A nanobody against a DUF2283 protein from Aerosakkonema

The target is a DUF2283 domain-containing protein from Aerosakkonema, and the chain used here may be just one domain of it. The binder is a nanobody of 121 residues.

Target sequence: MNIHYDPEVDALYIELLPLAPGTAENRELTEDIIADYSADGKLAGLEILDASQVLGEQLQEIIVEDASVGVIHRLALL

Starting nanobody: EVQLVESGGGLVQAGGFLRLSCELRGSTFDRRAFAWFRQAPGKEREFVAGMYKKTFYAEFVKGRFTISRDNAKSTVYLQMSSLKPEDTAIYFCARVHVLFIGSPDPTSNYWGRGTQVTVSS

Structure prediction before any mutation:
Amino acid sequence: MNIHYDPEVDALYIELLPLAPGTAENRELTEDIIADYSADGKLAGLEILDASQVLGEQLQEIIVEDASVGVIHRLALL
Amino acid sequence: EVQLVESGGGLVQAGGFLRLSCELRGSTFDRRAFAWFRQAPGKEREFVAGMYKKTFYAEFVKGRFTISRDNAKSTVYLQMSSLKPEDTAIYFCARVHVLFIGSPDPTSNYWGRGTQVTVSS
């Protein structure tokens, strides 16, 4: 799972599943959020435009919790 | 339903100029990223220029091409000057994801059908 953020253009992309080039079906969830679906109908990615405005303070970090061992990882995006 | 319609291609002599147009119909134009790609016979499609909040150009462009947009007409342009025989290709426009503007294979499903540009020596 890959998360891409570029502060110069303020866009975020979450890659959930790999896609073959040109096979995604784009669906606009909002004017700022575009979902990519695979040919078999699985959610493969999300594009968030104007990400700092859309996500606000939630853009500052990603929290990953491994509940099996009680470990919490925090990744700064800003 | 969603269509990208290229126009403005043709035959031109080396050193000449063309302006390509790409009109988006049936979907959101504002606040979206657009790119021009080209494909010569027997070659892979390659990035030419892209536009979102700023512009992006392939190195081979070297200032010869300018991408622009007109929101009132839902149209993206590629102004081409100092054309060379090596610029001969089918030129495609696409609505693309911002972070993948320069990718030769963006995940966008919205491609134009292309317009032929032929540059004679």
């Amino acid at each position: 799972m890959n998360i891409h953020y570029d502060p110069e253009v303020d866009a975020l992309y979450i890659e959930l599943l790999p896609l073959a080039p040109g096979t995604a079906e784009n669906r606009e969830l909002t004017e700022d959020i575009i979902a990519d679906y695979s040919a078999d109908g699985k959610l493969a990615g999300l594009e968030i435009l104007d990400a700092s405005q859309v996500l606000g303070e939630q853009l500052q970090e990603i929290i990953v919790e491994d509940a099996s061992v009680g470990v919490i990882h925090r990744l700064a995006l800003l | 339903e969603v269509q990208l319609v290229e126009s403005g291609g043709g035959l031109v002599q080396a050193g000449g100029f063309l302006r390509l147009s790409c009109e988006l119909r049936g979907s959101t134009f504002d606040r979206r990223a657009f790119a021009w790609f080209r494909q010569a016979p027997g070659k892979e499609r390659e990035f030419v220029a892209g536009m979102y909040k700023k512009t992006f150009y392939a190195e081979f462009v070297k200032g010869r091409f300018t991408i622009s947009r007109d929101n009132a007409k839902s149209t993206v342009y590629l102004q081409m000057s100092s054309l060379k025989p090596e610029d001969t290709a089918i030129y495609f426009c696409a609505r693309v994801h911002v972070l993948f503007i320069g990718s030769p294979d963006p995940t966008s499903n919205y491609w134009g059908r292309g317009t032929q540009v032929t540059v004679s020596s």

Residues are numbered sequentially along each chain, without an antibody numbering scheme. The site spans several strands and adjoining loops. It is rich in acids, including D6, E8, E28, E31, D32, D36, E47 and D50, and also offers the nonpolar or aromatic V9, A11, Y13, I34 and L49.

Every structure and outcome here is a computer prediction, and nothing has been measured. Each mutant is built on the running best, initially the starting nanobody, and compared with it. All changes are in the binder.

1. D30->R in CDR1 and H97->R in CDR3 give a mutant that underperforms in silico. D30 has no lasting target contact, whereas H97 rests against the target's Y13 and hydrogen-bonds to D36 and E47. Arginine looks reasonable beside these acids, but the mutant cannot be placed reliably on the target, so the cause is unclear.

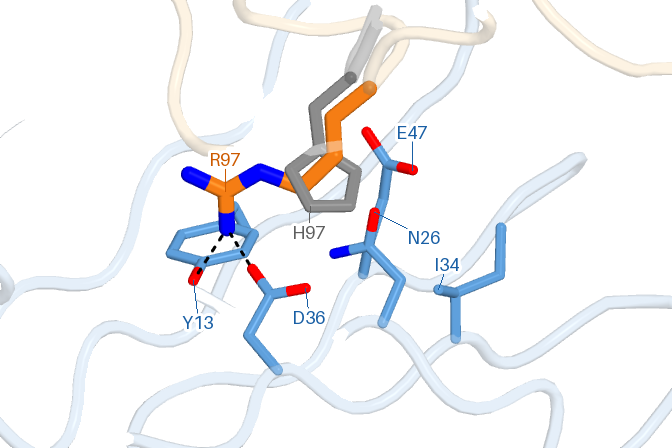
H97->R near target Y13, D36 and E47, with the old side chain gray, the new one orange and target residues blue. Each close-up shows one of several predicted models, with close polar atoms joined by dashes; the text goes by what most predictions agree on, which may be fewer bonds.

2. With R31->M, K54->N, N109->D and Y110->V, the nanobody underperforms in silico. R31 forms salt bridges with the target's E31, D32 and D50, and CDR2's K54 pairs with E8. In CDR3, N109 and Y110 meet target A24 and N26. The new arrangement is uncertain, but removing positive charges and adding a negative one plausibly suits this acidic surface poorly.

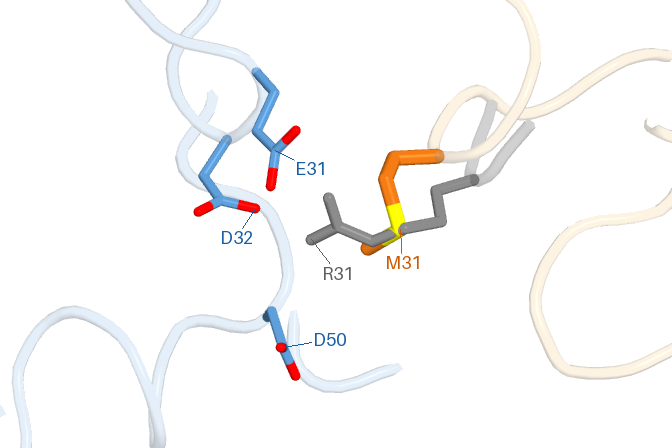
R31->M beside target E31, D32 and D50.

3. The next mutant carries R32->F and T107->I, and it underperforms in silico. CDR1's R32 pairs with the target's E28, hydrogen-bonds to the E31 backbone and leans on I34 and L49, while CDR3's T107 only grazes the surface. Phenylalanine could supply nonpolar contact but neither polar interaction. That may matter, though no dependable complex emerges to show it.

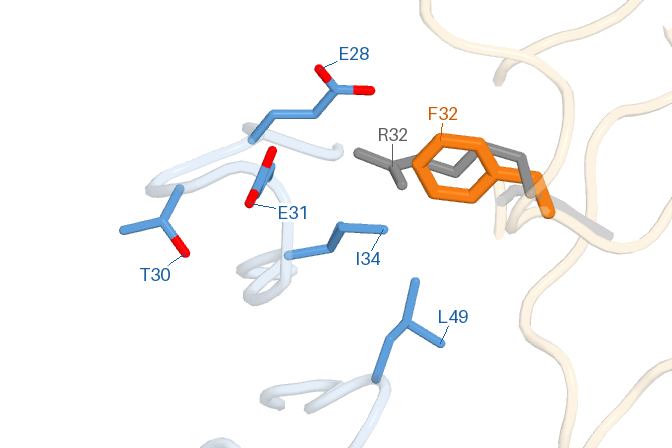
R32->F among target E28, E31, I34 and L49.

4. Combining Y52->L with V98->M underperforms in silico. CDR2's Y52 lies against the target's V9. CDR3's V98 nestles among V9, A11 and L49, its backbone hydrogen-bonded to E47. Both replacements are hydrophobic, so shape may matter here, but the mutant's position is too doubtful to tell.

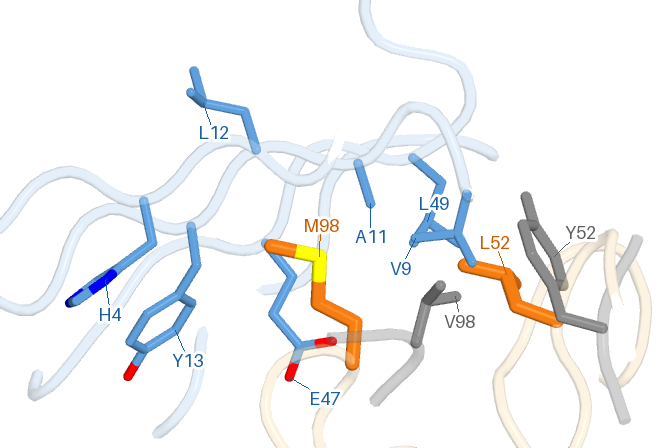
V98->M and Y52->L around target V9, A11, E47 and L49.

5. R31->L and D105->N together underperform the running best in silico. Leucine cannot reproduce R31's salt bridges to the target's E31, D32 and D50. Asparagine roughly keeps the shape of CDR3's D105, which touches target P21. Lost charge at 31 is the likelier cause, although the new contacts are unresolved.

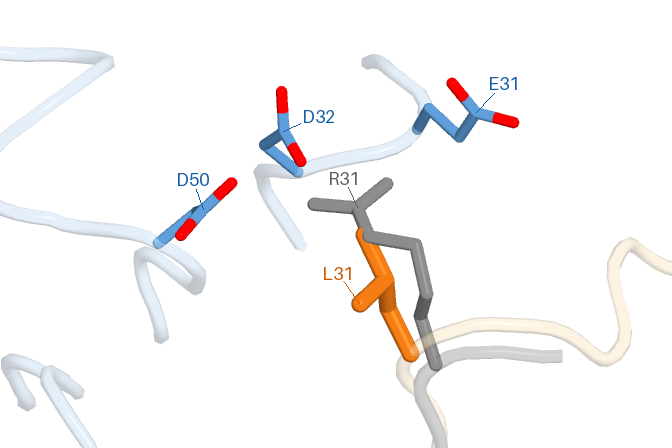
R31->L facing target E31, D32 and D50.

6. H97->R, P106->S and T107->P, all in CDR3, outperform the start in silico and become the running best. R97 keeps the contact with target Y13, and replaces histidine's hydrogen bonds with a salt bridge to E47 and a hydrogen bond to N26. Positions 106 and 107, previously just brushing the target, now bond backbone to backbone: S106 with G22, and P107 with T23 and A24. P107 also rests on L19, and binder S108 gains a hydrogen bond to D36. Meanwhile, binder R95 loses its salt bridge to E28, and N109 lets go of A24. Moving the proline probably reshapes the loop. H97->R also appears in mutant 1, so its companions seem to matter.

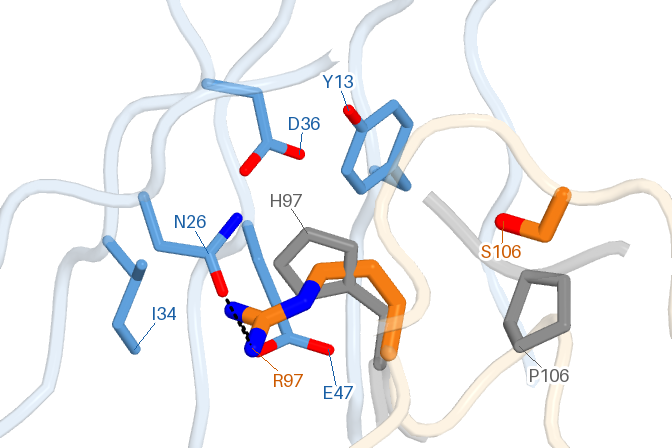
H97->R and P106->S, with target Y13, N26, D36 and E47.

7. A mutant with R31->Q, K53->D, L99->W and S106->V underperforms in silico. It gives up R31's salt bridges and puts an acid where CDR2's K53 pairs with the target's D50. Tryptophan may also crowd the spot where CDR3's L99 fits against target H4, D6, A11 and L12. With no trustworthy placement, these explanations cannot be separated.

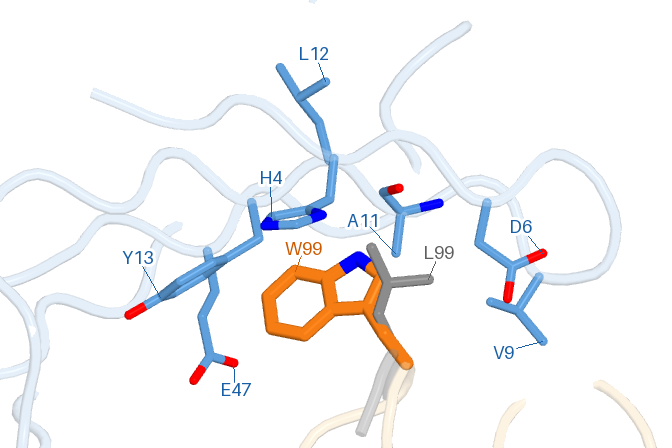
L99->W near target H4, D6, A11 and L12.

8. R31->K, F56->M, S106->T and S108->D yield a design that underperforms in silico. Lysine keeps the charge at 31, CDR2's F56 only skims target V9, and S106 bonds to G22 through its backbone. Aspartate at 108, however, replaces a hydrogen bond to the target's D36 with possible repulsion. That is only a suspicion, since the complex is poorly defined.

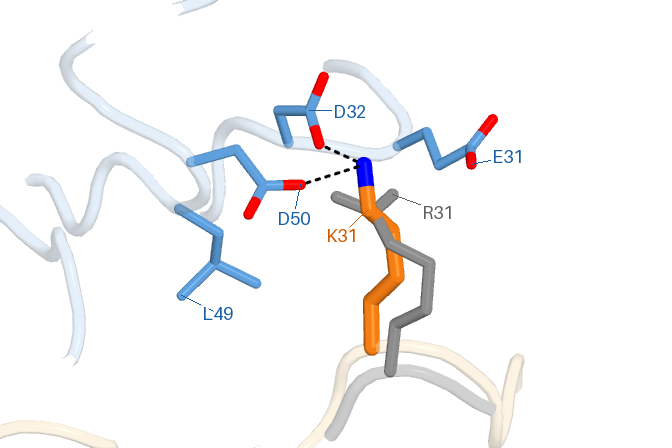
R31->K beside target E31, D32 and D50.

9. Changing Y52->F, F100->T, S108->L and N109->R makes the nanobody underperform in silico. Phenylalanine keeps the ring that meets target V9, and N109 has little contact to lose. Threonine removes CDR3's aromatic contact with target H4 and Y13, while leucine lacks the hydroxyl that S108 offers D36. The prediction settles on no clear arrangement and singles out no change.

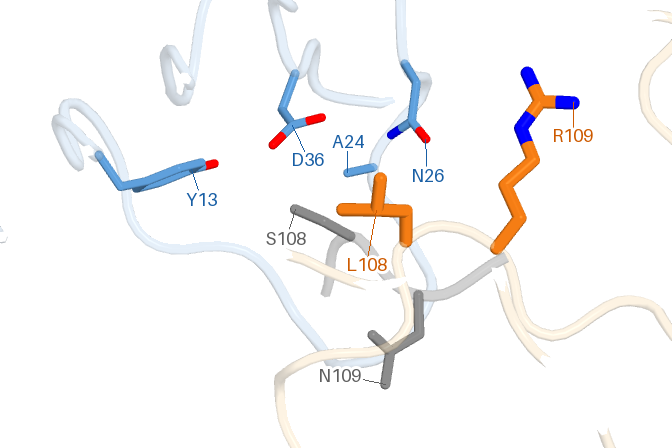
S108->L and N109->R laid onto the earlier design's pose, near target A24, N26 and D36.

10. R32->K paired with L99->I underperforms in silico. Lysine retains charge but lacks the broad guanidinium group with which R32 engages target E28 and the E31 backbone. Isoleucine branches closer to the backbone than leucine and may fit differently against target H4, D6, A11 and L12. Either difference could count, and the mutant's own contacts remain unknown.

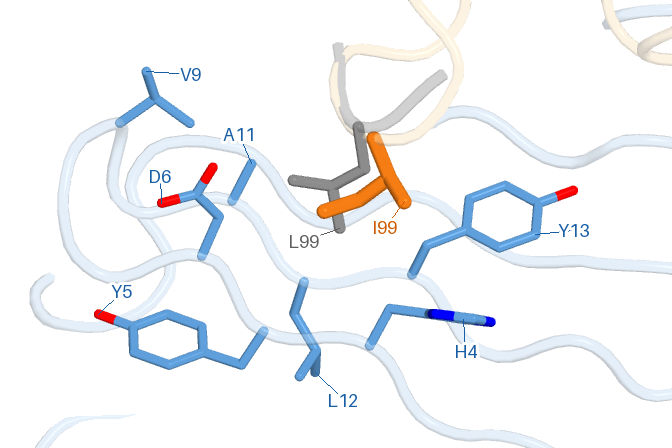
L99->I against target H4, D6, A11 and L12.

11. The set R32->N, V98->H, S106->N and S108->Q underperforms by a wide margin in silico. Asparagine cannot make R32's salt bridge to target E28, and histidine brings a polar ring to V98's nonpolar seat on V9 and A11. Larger amides also replace the serines beside target G22 and D36. No credible complex results, perhaps because several parts of the interface are disturbed at once.

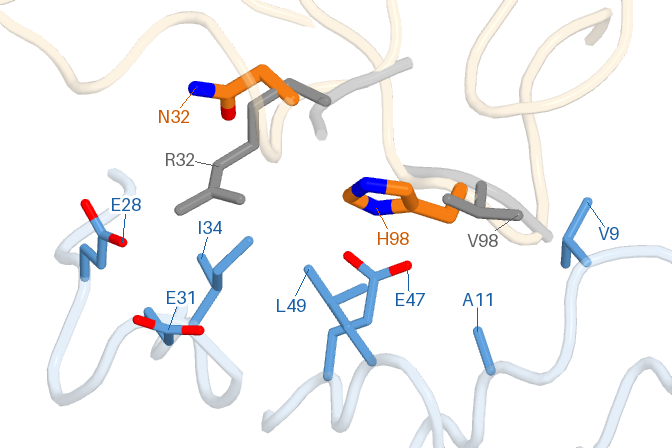
V98->H and R32->N, with target V9, A11, E28 and E31.

12. R31->T, L99->K and F100->E leave the mutant far behind the running best in silico. Threonine forfeits the salt bridges to target E31, D32 and D50. Charged groups replace L99 and F100, which lie across the target's H4, A11, L12 and Y13. Burying charge there would be costly, though the binding mode is too uncertain to confirm this.

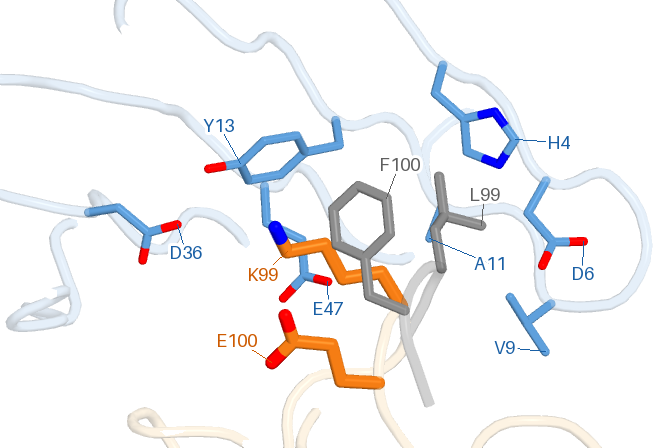
L99->K and F100->E near target H4, D6, A11 and Y13.

13. With L99->N, F100->Y and S108->L, the design underperforms in silico. Tyrosine keeps a ring for target H4 and Y13, but asparagine weakens the nonpolar character facing A11 and L12, and leucine cannot hydrogen-bond to D36 as serine does. These are inferences from the old contacts, as the new ones cannot be established.

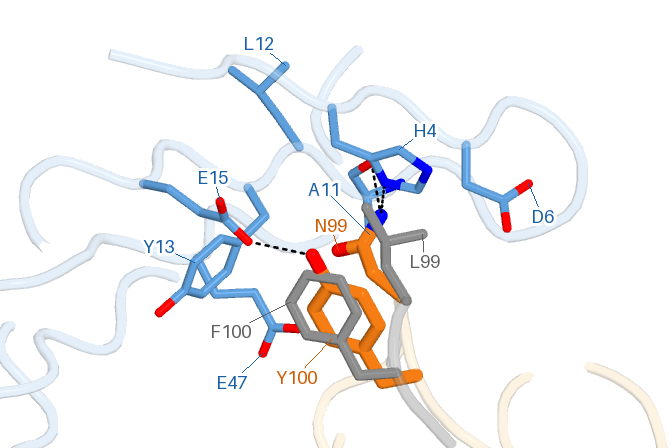
L99->N and F100->Y, with target H4, A11, L12 and Y13.

14. K53->L, L99->I and F100->Y produce a mutant that underperforms in silico. L53 loses the salt bridge to target D50 and merely brushes V9. I99 keeps H4 and D6 but trades A11 and L12 for Y13. Y100 stays on Y13 and adds hydrogen bonds to H4 and E15. Those new bonds apparently do not repay the losses.

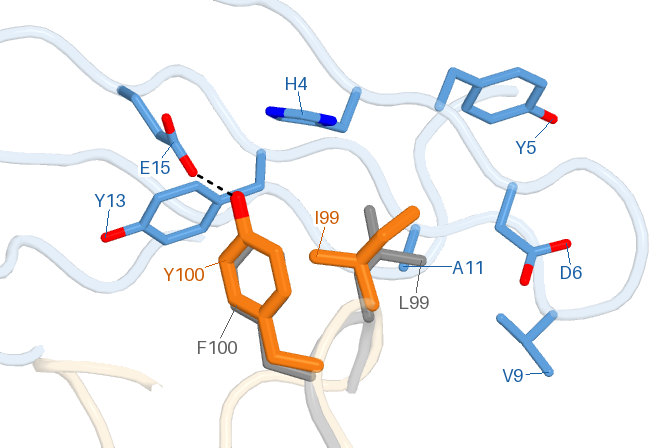
L99->I and F100->Y beside target H4, D6, Y13 and E15.

15. The CDR3 pair D105->L and S108->F underperforms in silico. D105 now only grazes target P21, so the more evident loss is S108's hydrogen bond to D36. A bulky ring probably sits poorly against that acid, although the mutant finds no well-supported position.

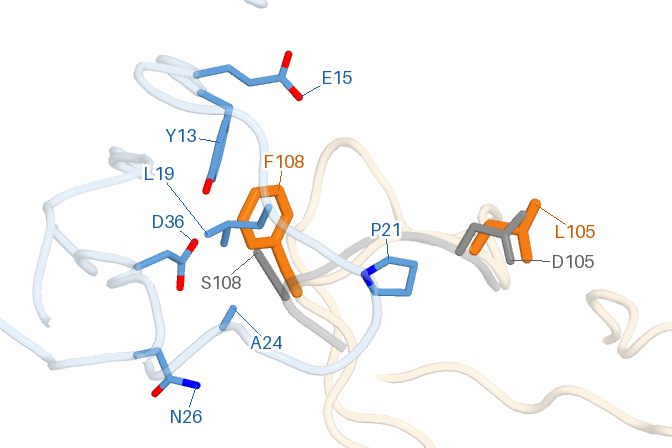
S108->F and D105->L near target P21 and D36.

16. D30->R, R31->K, I101->L and Y110->K give a mutant that outperforms in silico and takes over as the running best. Position 30, previously unengaged, now forms a salt bridge with target E31. K31 preserves the bridges to E31, D32 and D50. K110 reaches the A24 backbone where tyrosine had no lasting contact, and binder P107 gains contact with A20. Position 101 stays clear of the target. Added positive charge plausibly helps, but no change is isolated. D30->R and R31->K appear in mutants 1 and 8, which shows how a combination can mask a usable change.

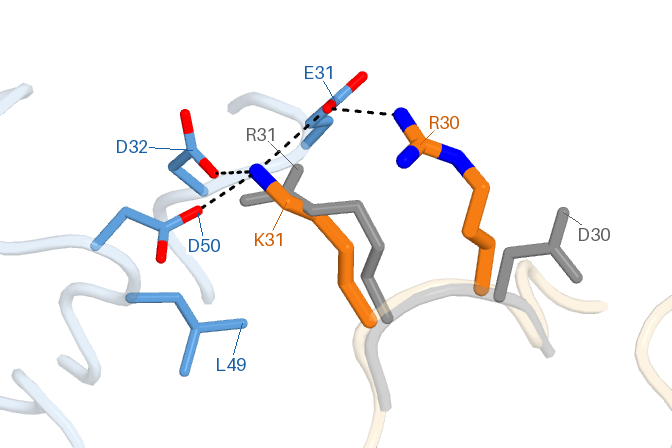
R31->K and D30->R facing target E31, D32 and D50.

17. F100->A and S103->D, both in CDR3, outperform the running best in silico by a wide margin and are kept. Alanine gives up the ring's contact with target H4 and Y13, and position 103 has no persistent contact before or after. Elsewhere, binder R32 gains a hydrogen bond to N26, and D105 settles against P21. R97 gains a hydrogen bond to Y13 while losing its salt bridge to E47. The loop may be relaxing into a better fit, but the contacts do not explain so large a gain.

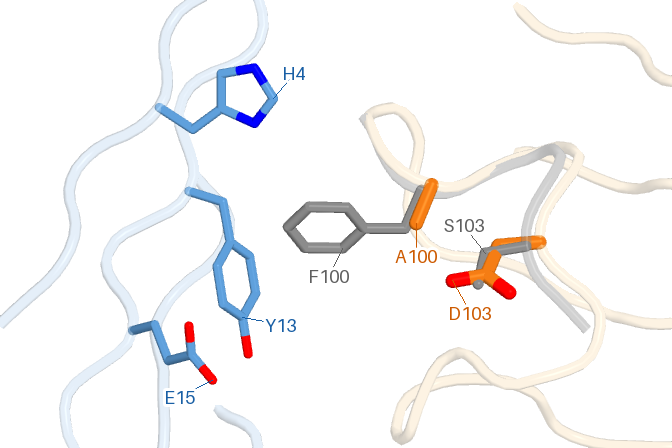
F100->A and S103->D, with target H4, Y13 and E15.

Mutant 17 is the best design overall, combining its changes with those of mutants 6 and 16. It far outperforms the start in silico, though confidence in its predicted interface is only moderate.

Final nanobody: EVQLVESGGGLVQAGGFLRLSCELRGSTFRKRAFAWFRQAPGKEREFVAGMYKKTFYAEFVKGRFTISRDNAKSTVYLQMSSLKPEDTAIYFCARVRVLALGDPDSPSNKWGRGTQVTVSS

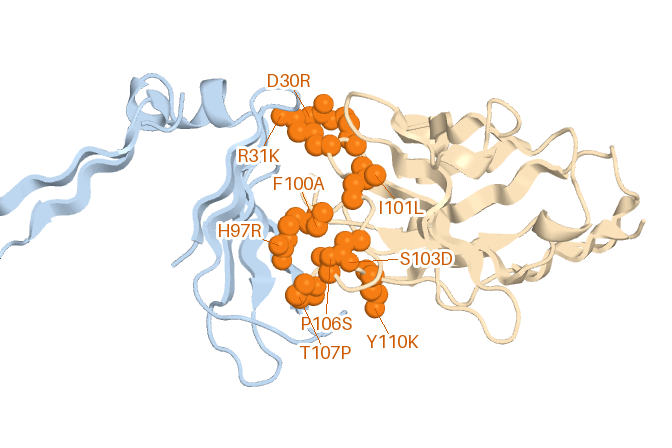
The final complex, with the target pale blue, the binder pale orange and side chains that differ from the start as orange spheres.

The predictions favor a binder that meets this target's acids with positive charge: R30 and K31 for E31, D32 and D50, K53 for D50, K54 for E8, and R97 for D36. They also favor keeping binder R32 against target N26 and I34, and T28 against E28.

On the nonpolar patch, the favored binder residues are Y52 over target V9, compact V98 on V9 and A11, and L99 against H4, D6, A11 and L12. Further along CDR3, S106 and P107 pair backbones with the target's G22 to A24, and small, polar S108 bonds to D36. Position 100 needs no ring, at least alongside D103.

The predictions argue against neutralizing or reversing the charges at binder 31, 32 and 53, putting bulky or polar groups at 98 and 99, and placing large or acidic residues at 108. Because every mutant combines changes, these preferences are inferred from patterns across designs.